Designing a nanobody against archaeal ribosomal protein eS17

The target is the archaeal small ribosomal subunit protein eS17: MGRIKTALIKRVTNELVEKHKDSFTKDYEENKAIVENFADIPSKKLKNIIAGYVTRLVKNTKEI

The starting nanobody, numbered sequentially along its chain: QVQLQESGGGLVQPGGSLRLSCAASGFTFSDYTMSWVRQAPEKGLEWVSTISSYRDRTYYKDSVKGRFTVSRDNAKNTLYLQMNSLKPEDAAQYYCARTLIFLPGYEDPEIDLRGQGTQVTVSS

This is the structural model for those sequences.
């Protein structure tokens, strides 16, 4: 975990949500599957981390 | 030791064909998404093509669609780029790249390993 930069994760999360915001939901398990449709991330661990960040960003944005 | 080594570049006439190869070693090749990127003089690094770890998805820069074909042989740990109908603007140093993240629609894959490159020259 310490070798995967938080800045990379946040940048990719922002790019995914900016481009596909109407596709993501507030549900982590749904977003795991949705991320696979929009990104190729061979590491399952990295994919799950990004899906978590996507879910948090969506929750914060859609609560406005 | 983790390594990528490109080969197959050369001089070709416009309209000609070349097949690039990339030999991977030191990691489980079949687990990784792989990309081809290129760099022409006085230009930044340009994405060309990406292939998923299980060959089920391939992606191409619009200017090379229909002319270039990316493929891989996971049993031989080798990535390929078949380049047909080559144009002067295709001339560049071509790099094989191991890819952490690829976002279709963005032309900037997240690369953690790159080879030394192989030169493709297209003479007019």
């Amino acid at each position: 975990m310490g070798r995967i930069k938080t800045a990379l994760i946040k940048r990719v999360t922002n790019e995914l949500v900016e481009k596909h915001k109407d596709s993501f939901t507030k549900d982590y398990e749904e977003n795991k599957a949705i991320v696979e449709n929009f990104a190729d991330i061979p590491s399952k661990k990295l994919k799950n981390i990004i899906a978590g960040y996507v879910t948090r960003l969506v929750k914060n944005t859609k609560e406005i | 030791q983790v390594q990528l080594q490109e080969s197959g570049g050369g001089l070709v006439q416009p309209g000609g064909s070349l097949r690039l190869s990339c030999a991977a070693s030191g990691f489980t090749f079949s687990d990784y998404t792989m990309s081809w990127v290129r760099q022409a003089p006085e230009k930044g690094l340009e994405w060309v093509s990406t292939i998923s770890s299980y060959r089920d998805r391939t992606y191409y820069k619009d200017s090379v669609k229909g002319r270039f074909t990316v493929s891989r042989d996971n049993a031989k740990n080798t990535l390929y780029l078949q380049m047909n109908s080559l144009k002067p603007e295709d001339a560049a140093q071509y790099y094989c790249a191991r890819t952490l993240i690829f976002l279709p629609g963005y032309e900037d894959p997240e690369i953690d390993l790159r080879g030394q490159g192989t030169q493709v020259t297209v003479s007019s």

Every structure and outcome here is a model's prediction, plausible but untested by experiment.

Round 1. What does L100D+F102L+P104I do to the binder? In CDR3, L100 and P104 only graze the target, while F102 makes a backbone-to-backbone hydrogen bond with target D40.

Prediction: The variant ranks lower than the starting design, which remains the incumbent, our best so far. No reliable binding pose emerges. Placing a charge near target I41 and L46 may be costly, but the substitutions cannot be separated.

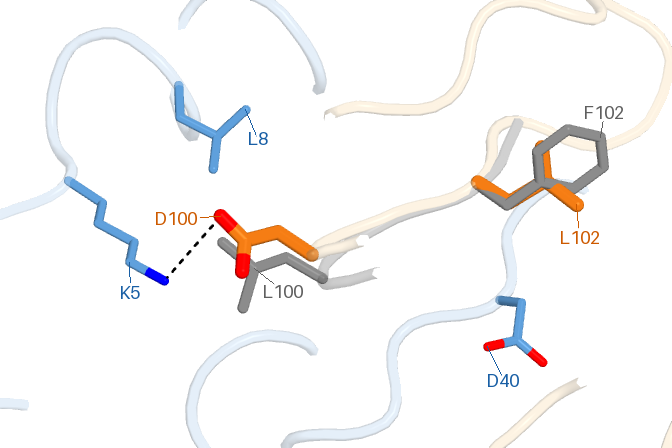
L100D and F102L near target K5, L8 and D40, with old side chains gray, new ones orange and target residues blue. The close-ups each come from a single predicted structure, whose polar contacts are dashed; the text goes by what most predictions agree on, which may be fewer bonds.

Round 2. What about P104R alone, replacing a proline that brushes target F38 and A39?

Prediction: It outperforms in silico and becomes the incumbent. R104 hydrogen-bonds to the backbone of target E36 and N37, rests against F38 and pairs backbones with it. Unlike proline, arginine has both backbone and side-chain donors. These gains apparently outweigh binder L103 losing its contact with target A39, and binder Y106 its bond to target E15.

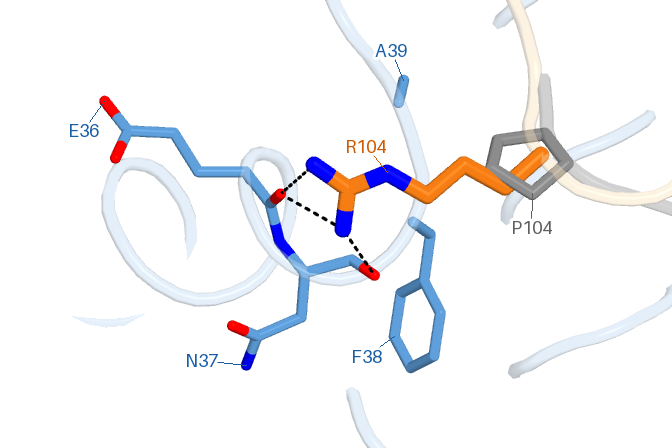
P104R beside target E36, N37, F38 and A39.

Round 3. How does F29I+S53R+F102I fare? Binder F29 has no lasting target contact, S53 skims target D40 and P42, and F102 holds the backbone of D40.

Prediction: It ranks far lower, with no dependable pose. Branched isoleucine might disturb the pairing with target D40, though either companion could be responsible.

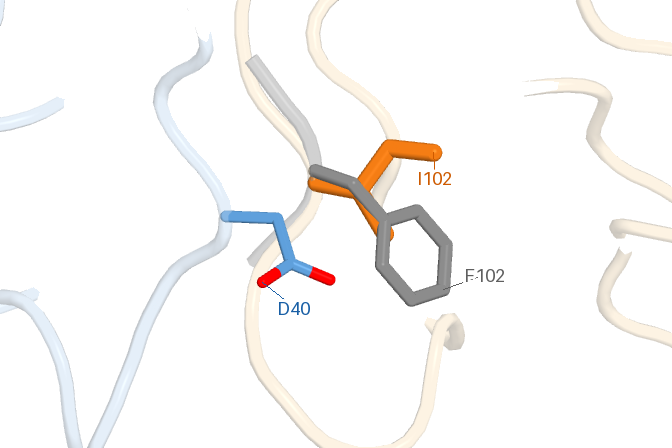
F102I beside target D40.

Round 4. Would you keep F102Y+R104P+D108S? F102 bonds to target D40, R104 engages target E36 through F38, and D108 has no steady partner.

Prediction: The combination underperforms in silico. Y102 keeps the backbone bond and leans on target D40, but proline gives up the arginine's hydrogen bonds, the likeliest cost given round 2.

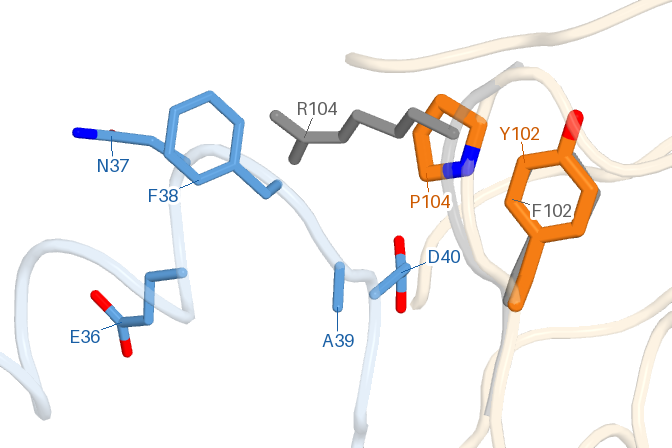
R104P and F102Y along target E36 through D40.

Round 5. And F102Y by itself, at the position paired with the backbone of target D40?

Prediction: It ranks higher and is carried forward. The backbone bond is unchanged, so the contacts do not explain the gain. Tyrosine was probably not the problem in round 4.

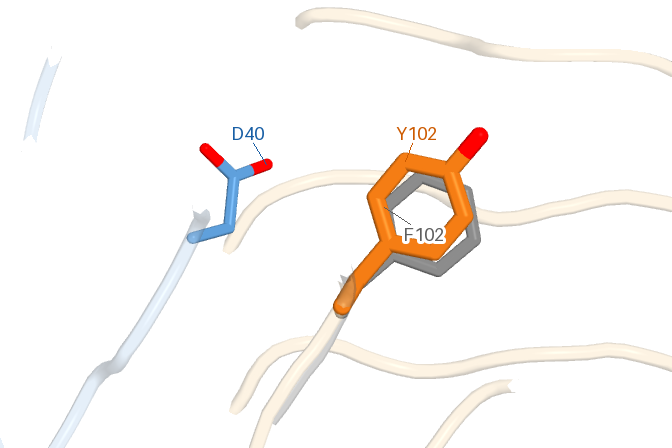
F102Y beside target D40.

Round 6. What follows from Y32F+S52G+L100F? All three binder residues touch lightly: Y32 at target P42, S52 at target D40, and L100 around target L8, P42 and L46.

Prediction: The set is predicted to be strongly deleterious, and the binder cannot be placed with confidence. A ring at 100 may crowd the interface, but that is conjecture.

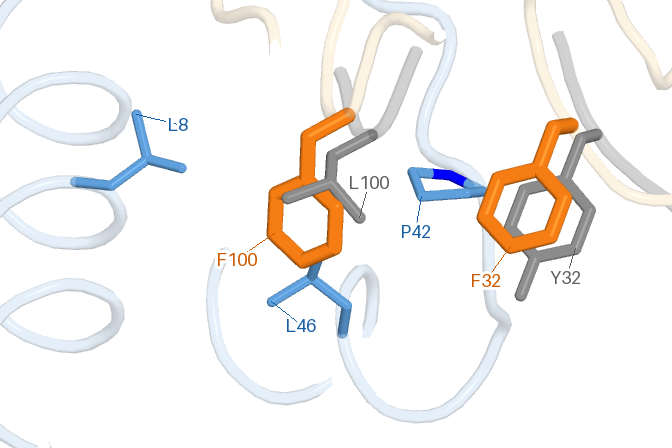
L100F and Y32F near target L8, P42 and L46.

Round 7. Where does R55G+L103I+Y106G land? R55 lacks a steady contact, L103 lies against target helix residues V12, E15 and L16, and Y106 rests on target K19.

Prediction: It ranks higher, and all three substitutions join the incumbent. I103 covers the same helix residues, while G106 scarcely reaches target K19. Binder R57 gains a salt bridge to target D40 and binder E110 meets target V12, although binder I101 leaves target L8. CDR3 may settle more comfortably, but no single substitution can claim the credit.

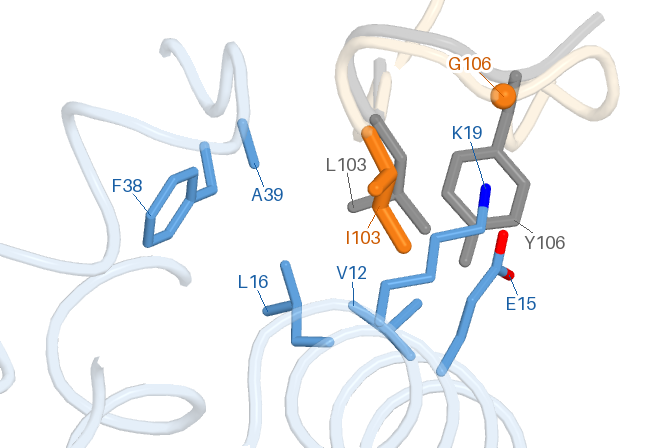
L103I and Y106G near target V12, E15, L16 and K19.

Round 8. What would you expect of D31E+Y59F+R104Q? D31 grazes target P42, and Y59 hydrogen-bonds to target D40. R104, besides gripping target E36 through F38, now forms a salt bridge with D40.

Prediction: This variant ranks lower. E31 remains peripheral, F59 loses the hydrogen bond, and Q104 holds target N37 and F38 but releases E36 and D40. Removing a hydroxyl and a positive charge plausibly leaves that carboxylate short of partners.

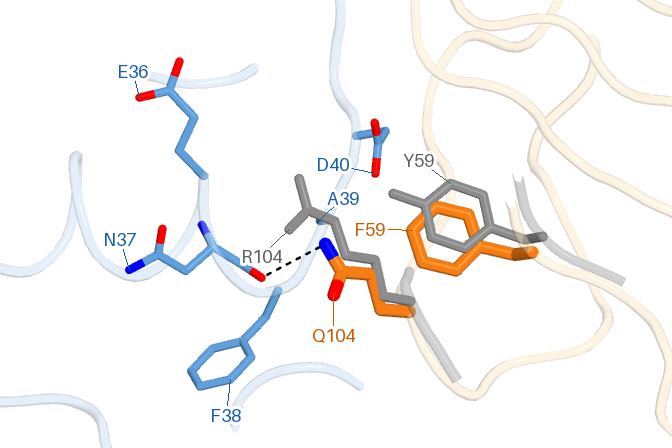
R104Q and Y59F along target E36 through D40.

Round 9. How about R57Y+T99R+R104S? Both existing arginines form salt bridges with target D40, and T99 just reaches target P42.

Prediction: It underperforms badly in silico and yields no trustworthy pose. An arginine at 99 seemingly cannot make up for the charges removed around target D40, and may itself fit poorly.

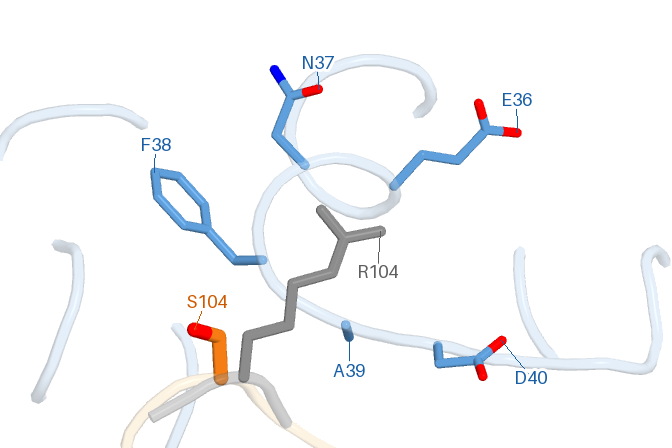
R104S beside target E36 through D40.

Round 10. Does S52M+T99N+Y102A help or hurt? S52 and T99 brush target D40 and P42 respectively, and Y102 pairs with the D40 backbone.

Prediction: It ranks far lower, without a convincing pose. Losing the ring at 102 is one possible cause among three.

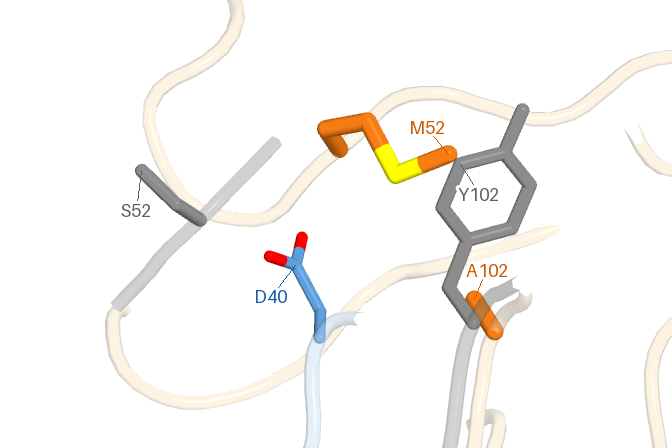
Y102A and S52M around target D40.

Round 11. What happens with T33V+R57H+Y59H? T33 sits against target P42, while R57 offers target D40 a salt bridge and Y59 offers it a hydrogen bond.

Prediction: The set is predicted to be deleterious. V33 contacts target D40 and P42, and H59 keeps the hydrogen bond, but H57 loses the bridge and binder R104 lets go of target E36. Shorter and mostly uncharged, histidine is probably a poor stand-in for arginine.

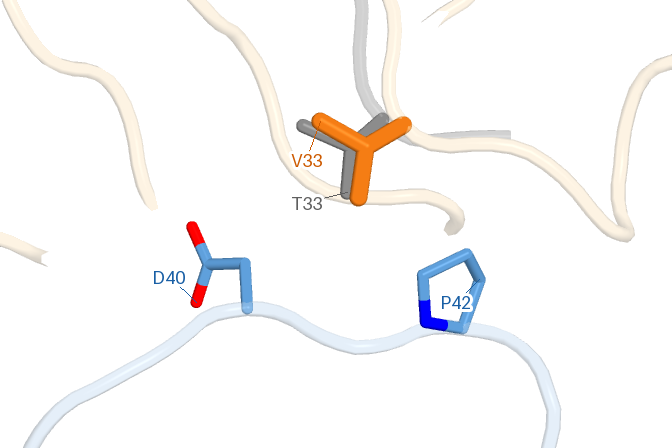
T33V beside target D40 and P42.

Round 12. Binder Y102 bonds to target D40 through its backbone, so what does Y102L do?

Prediction: The design ranks far lower, and no reliable pose is found. This time the side chain alone is responsible. Since phenylalanine and tyrosine both serve, and every variant with leucine, isoleucine or alanine here falls behind, an aromatic ring may support the loop's shape.

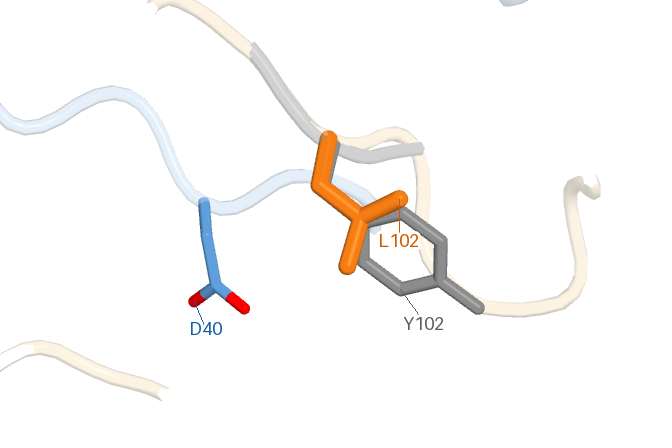
Y102L beside target D40.

Round 13. How would you judge Y59I+I103V+G106Y? Y59 bonds to target D40, I103 covers target V12, E15 and L16, and G106 skims target K19.

Prediction: It underperforms by a wide margin in silico, leaving the pose uncertain. A lost hydroxyl, a smaller hydrophobic side chain and renewed bulk at 106 could each contribute.

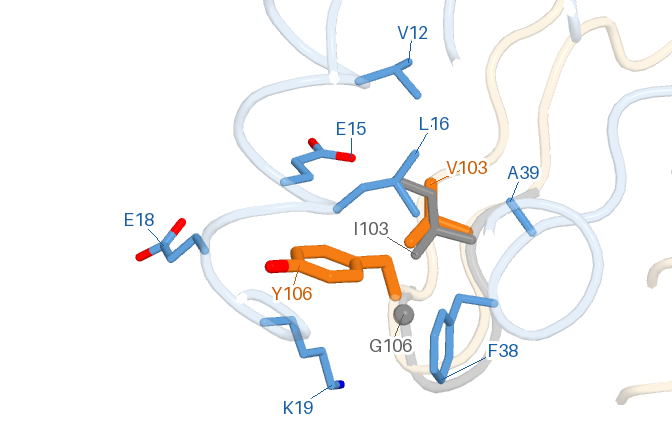
I103V and G106Y near target V12, E15, L16 and K19.

Round 14. What of Y32M+S53D+Y54S? Y32 lightly touches target P42, and neither S53 nor Y54 has a steady contact.

Prediction: The trio is predicted to be beneficial and enters the incumbent. M32 and D53 merely graze target P42, and S54 still has no partner, so the contacts offer no clear explanation.

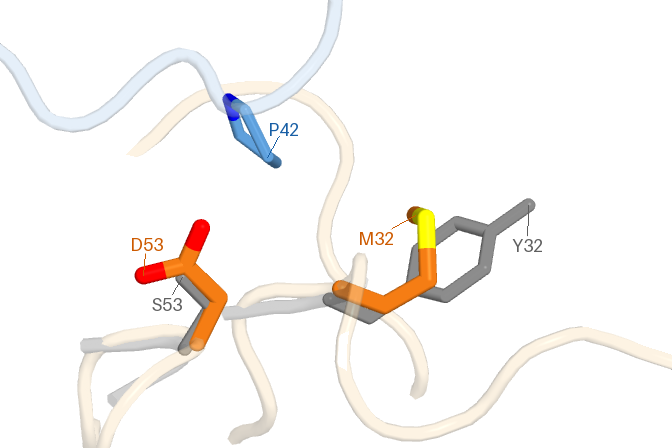
Y32M and S53D near target P42.

Round 15. Where does R104A leave us? The arginine lies along target E36 through A39 and bridges to D40.

Prediction: It ranks far lower. A104 keeps the backbone bond and packing with target F38 but loses the rest, and a new bond from binder R57 to target E36 does not rescue it. The arginine's value therefore seems to go well beyond simply replacing proline.

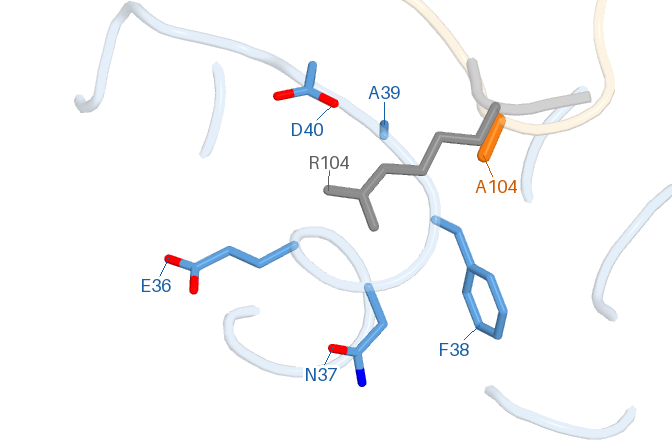
R104A beside target E36 through D40.

Round 16. What does T99M+L100W+I101M bring? T99 and L100 make only glancing contacts, while I101 nestles among target V12, I41, L46 and I50.

Prediction: It is predicted to be strongly deleterious. M99 reaches target K5, W100 presses on target P42, and M101 adds target L8. Yet binder R57 and Y59 lose target D40, and binder E110 approaches the like-charged target E15. The added bulk may shift the binder, buying packing at the expense of polar pairing.

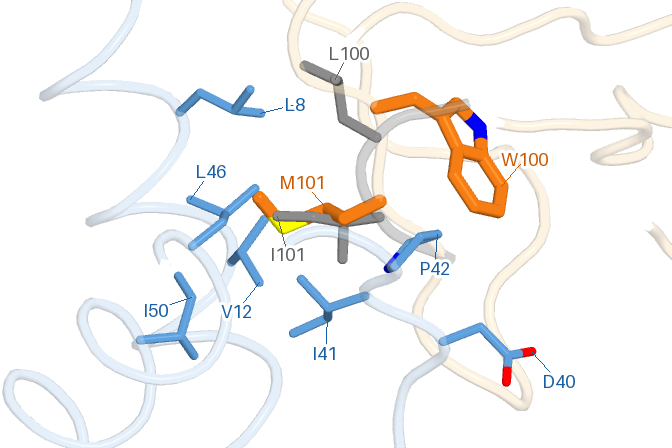
I101M and L100W among target L8, V12, I41, P42, L46 and I50.

Round 17. Which way does M32Y+D56G+G106Y go? M32 brushes target P42, D56 has no stable contact, and G106 just meets target K19.

Prediction: It ranks far lower. Y106 lies against target E15 and K19, but binder E110 again sits close to E15. Repulsion between the acids may contribute, though no substitution is tested alone.

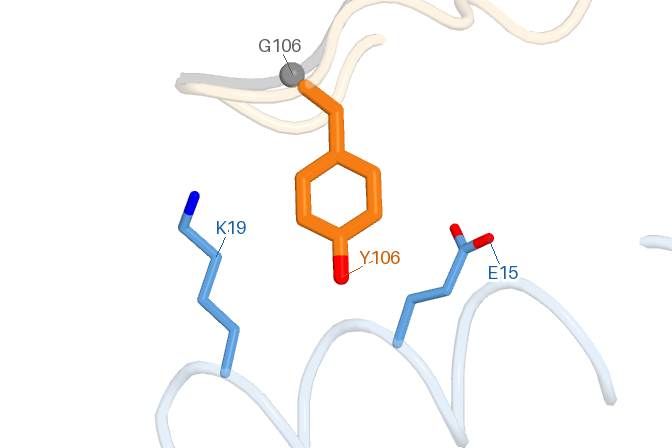
G106Y beside target E15 and K19.

Round 18. How does T99K+G105A+G106R compare? T99 grazes target P42, and both glycines skim target K19.

Prediction: It underperforms heavily in silico, with no credible pose. The loop may need its glycines' flexibility, or the new positive charges may be unwelcome near the target's lysines.

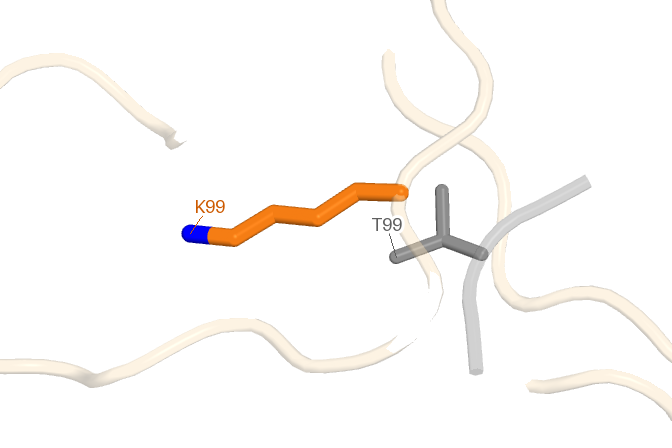
T99K, with no target residue close enough to draw.

The best design overall is the incumbent from round 14, carrying Y32M+S53D+Y54S+R55G+F102Y+L103I+P104R+Y106G. It ranks far higher than the start, and its interface is predicted with moderate confidence.

Its sequence: QVQLQESGGGLVQPGGSLRLSCAASGFTFSDMTMSWVRQAPEKGLEWVSTISDSGDRTYYKDSVKGRFTVSRDNAKNTLYLQMNSLKPEDAAQYYCARTLIYIRGGEDPEIDLRGQGTQVTVSS

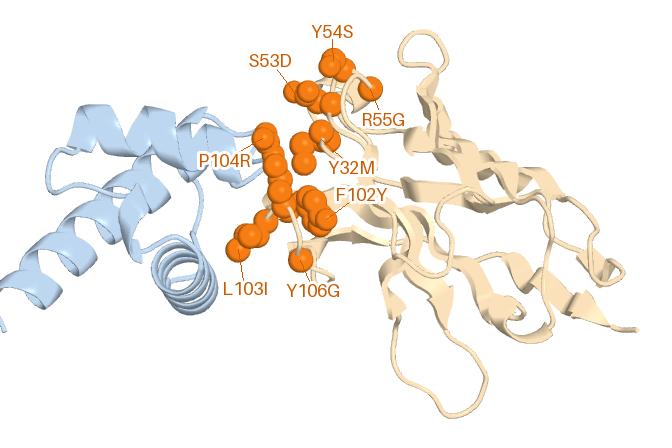
The final complex, with the target pale blue, the binder pale orange and side chains that differ from the start as orange spheres.

So what does this target want? The predictions favor a CDR3 that pairs its backbone with target F38 and D40, with an aromatic residue at binder position 102, preferably tyrosine, and arginine at 104. Single substitutions support both choices. They also favor surrounding target D40 with positive charges and donors, here binder R57, Y59 and R104.

On the target's hydrophobic surface, the favored design uses aliphatic side chains: I101 against target V12, I41, L46 and I50, and I103 against target V12, E15 and L16. Binder T33 rests on target P42, and the acidic binder E110 pairs with target R11.

The predictions argue against losing the ring at 102 or stripping partners from target D40. More tentatively, since these changes come only in combinations, they disfavor bulk at binder positions 99 and 100, replacing the glycines at 105 and 106, and bringing binder E110 near target E15.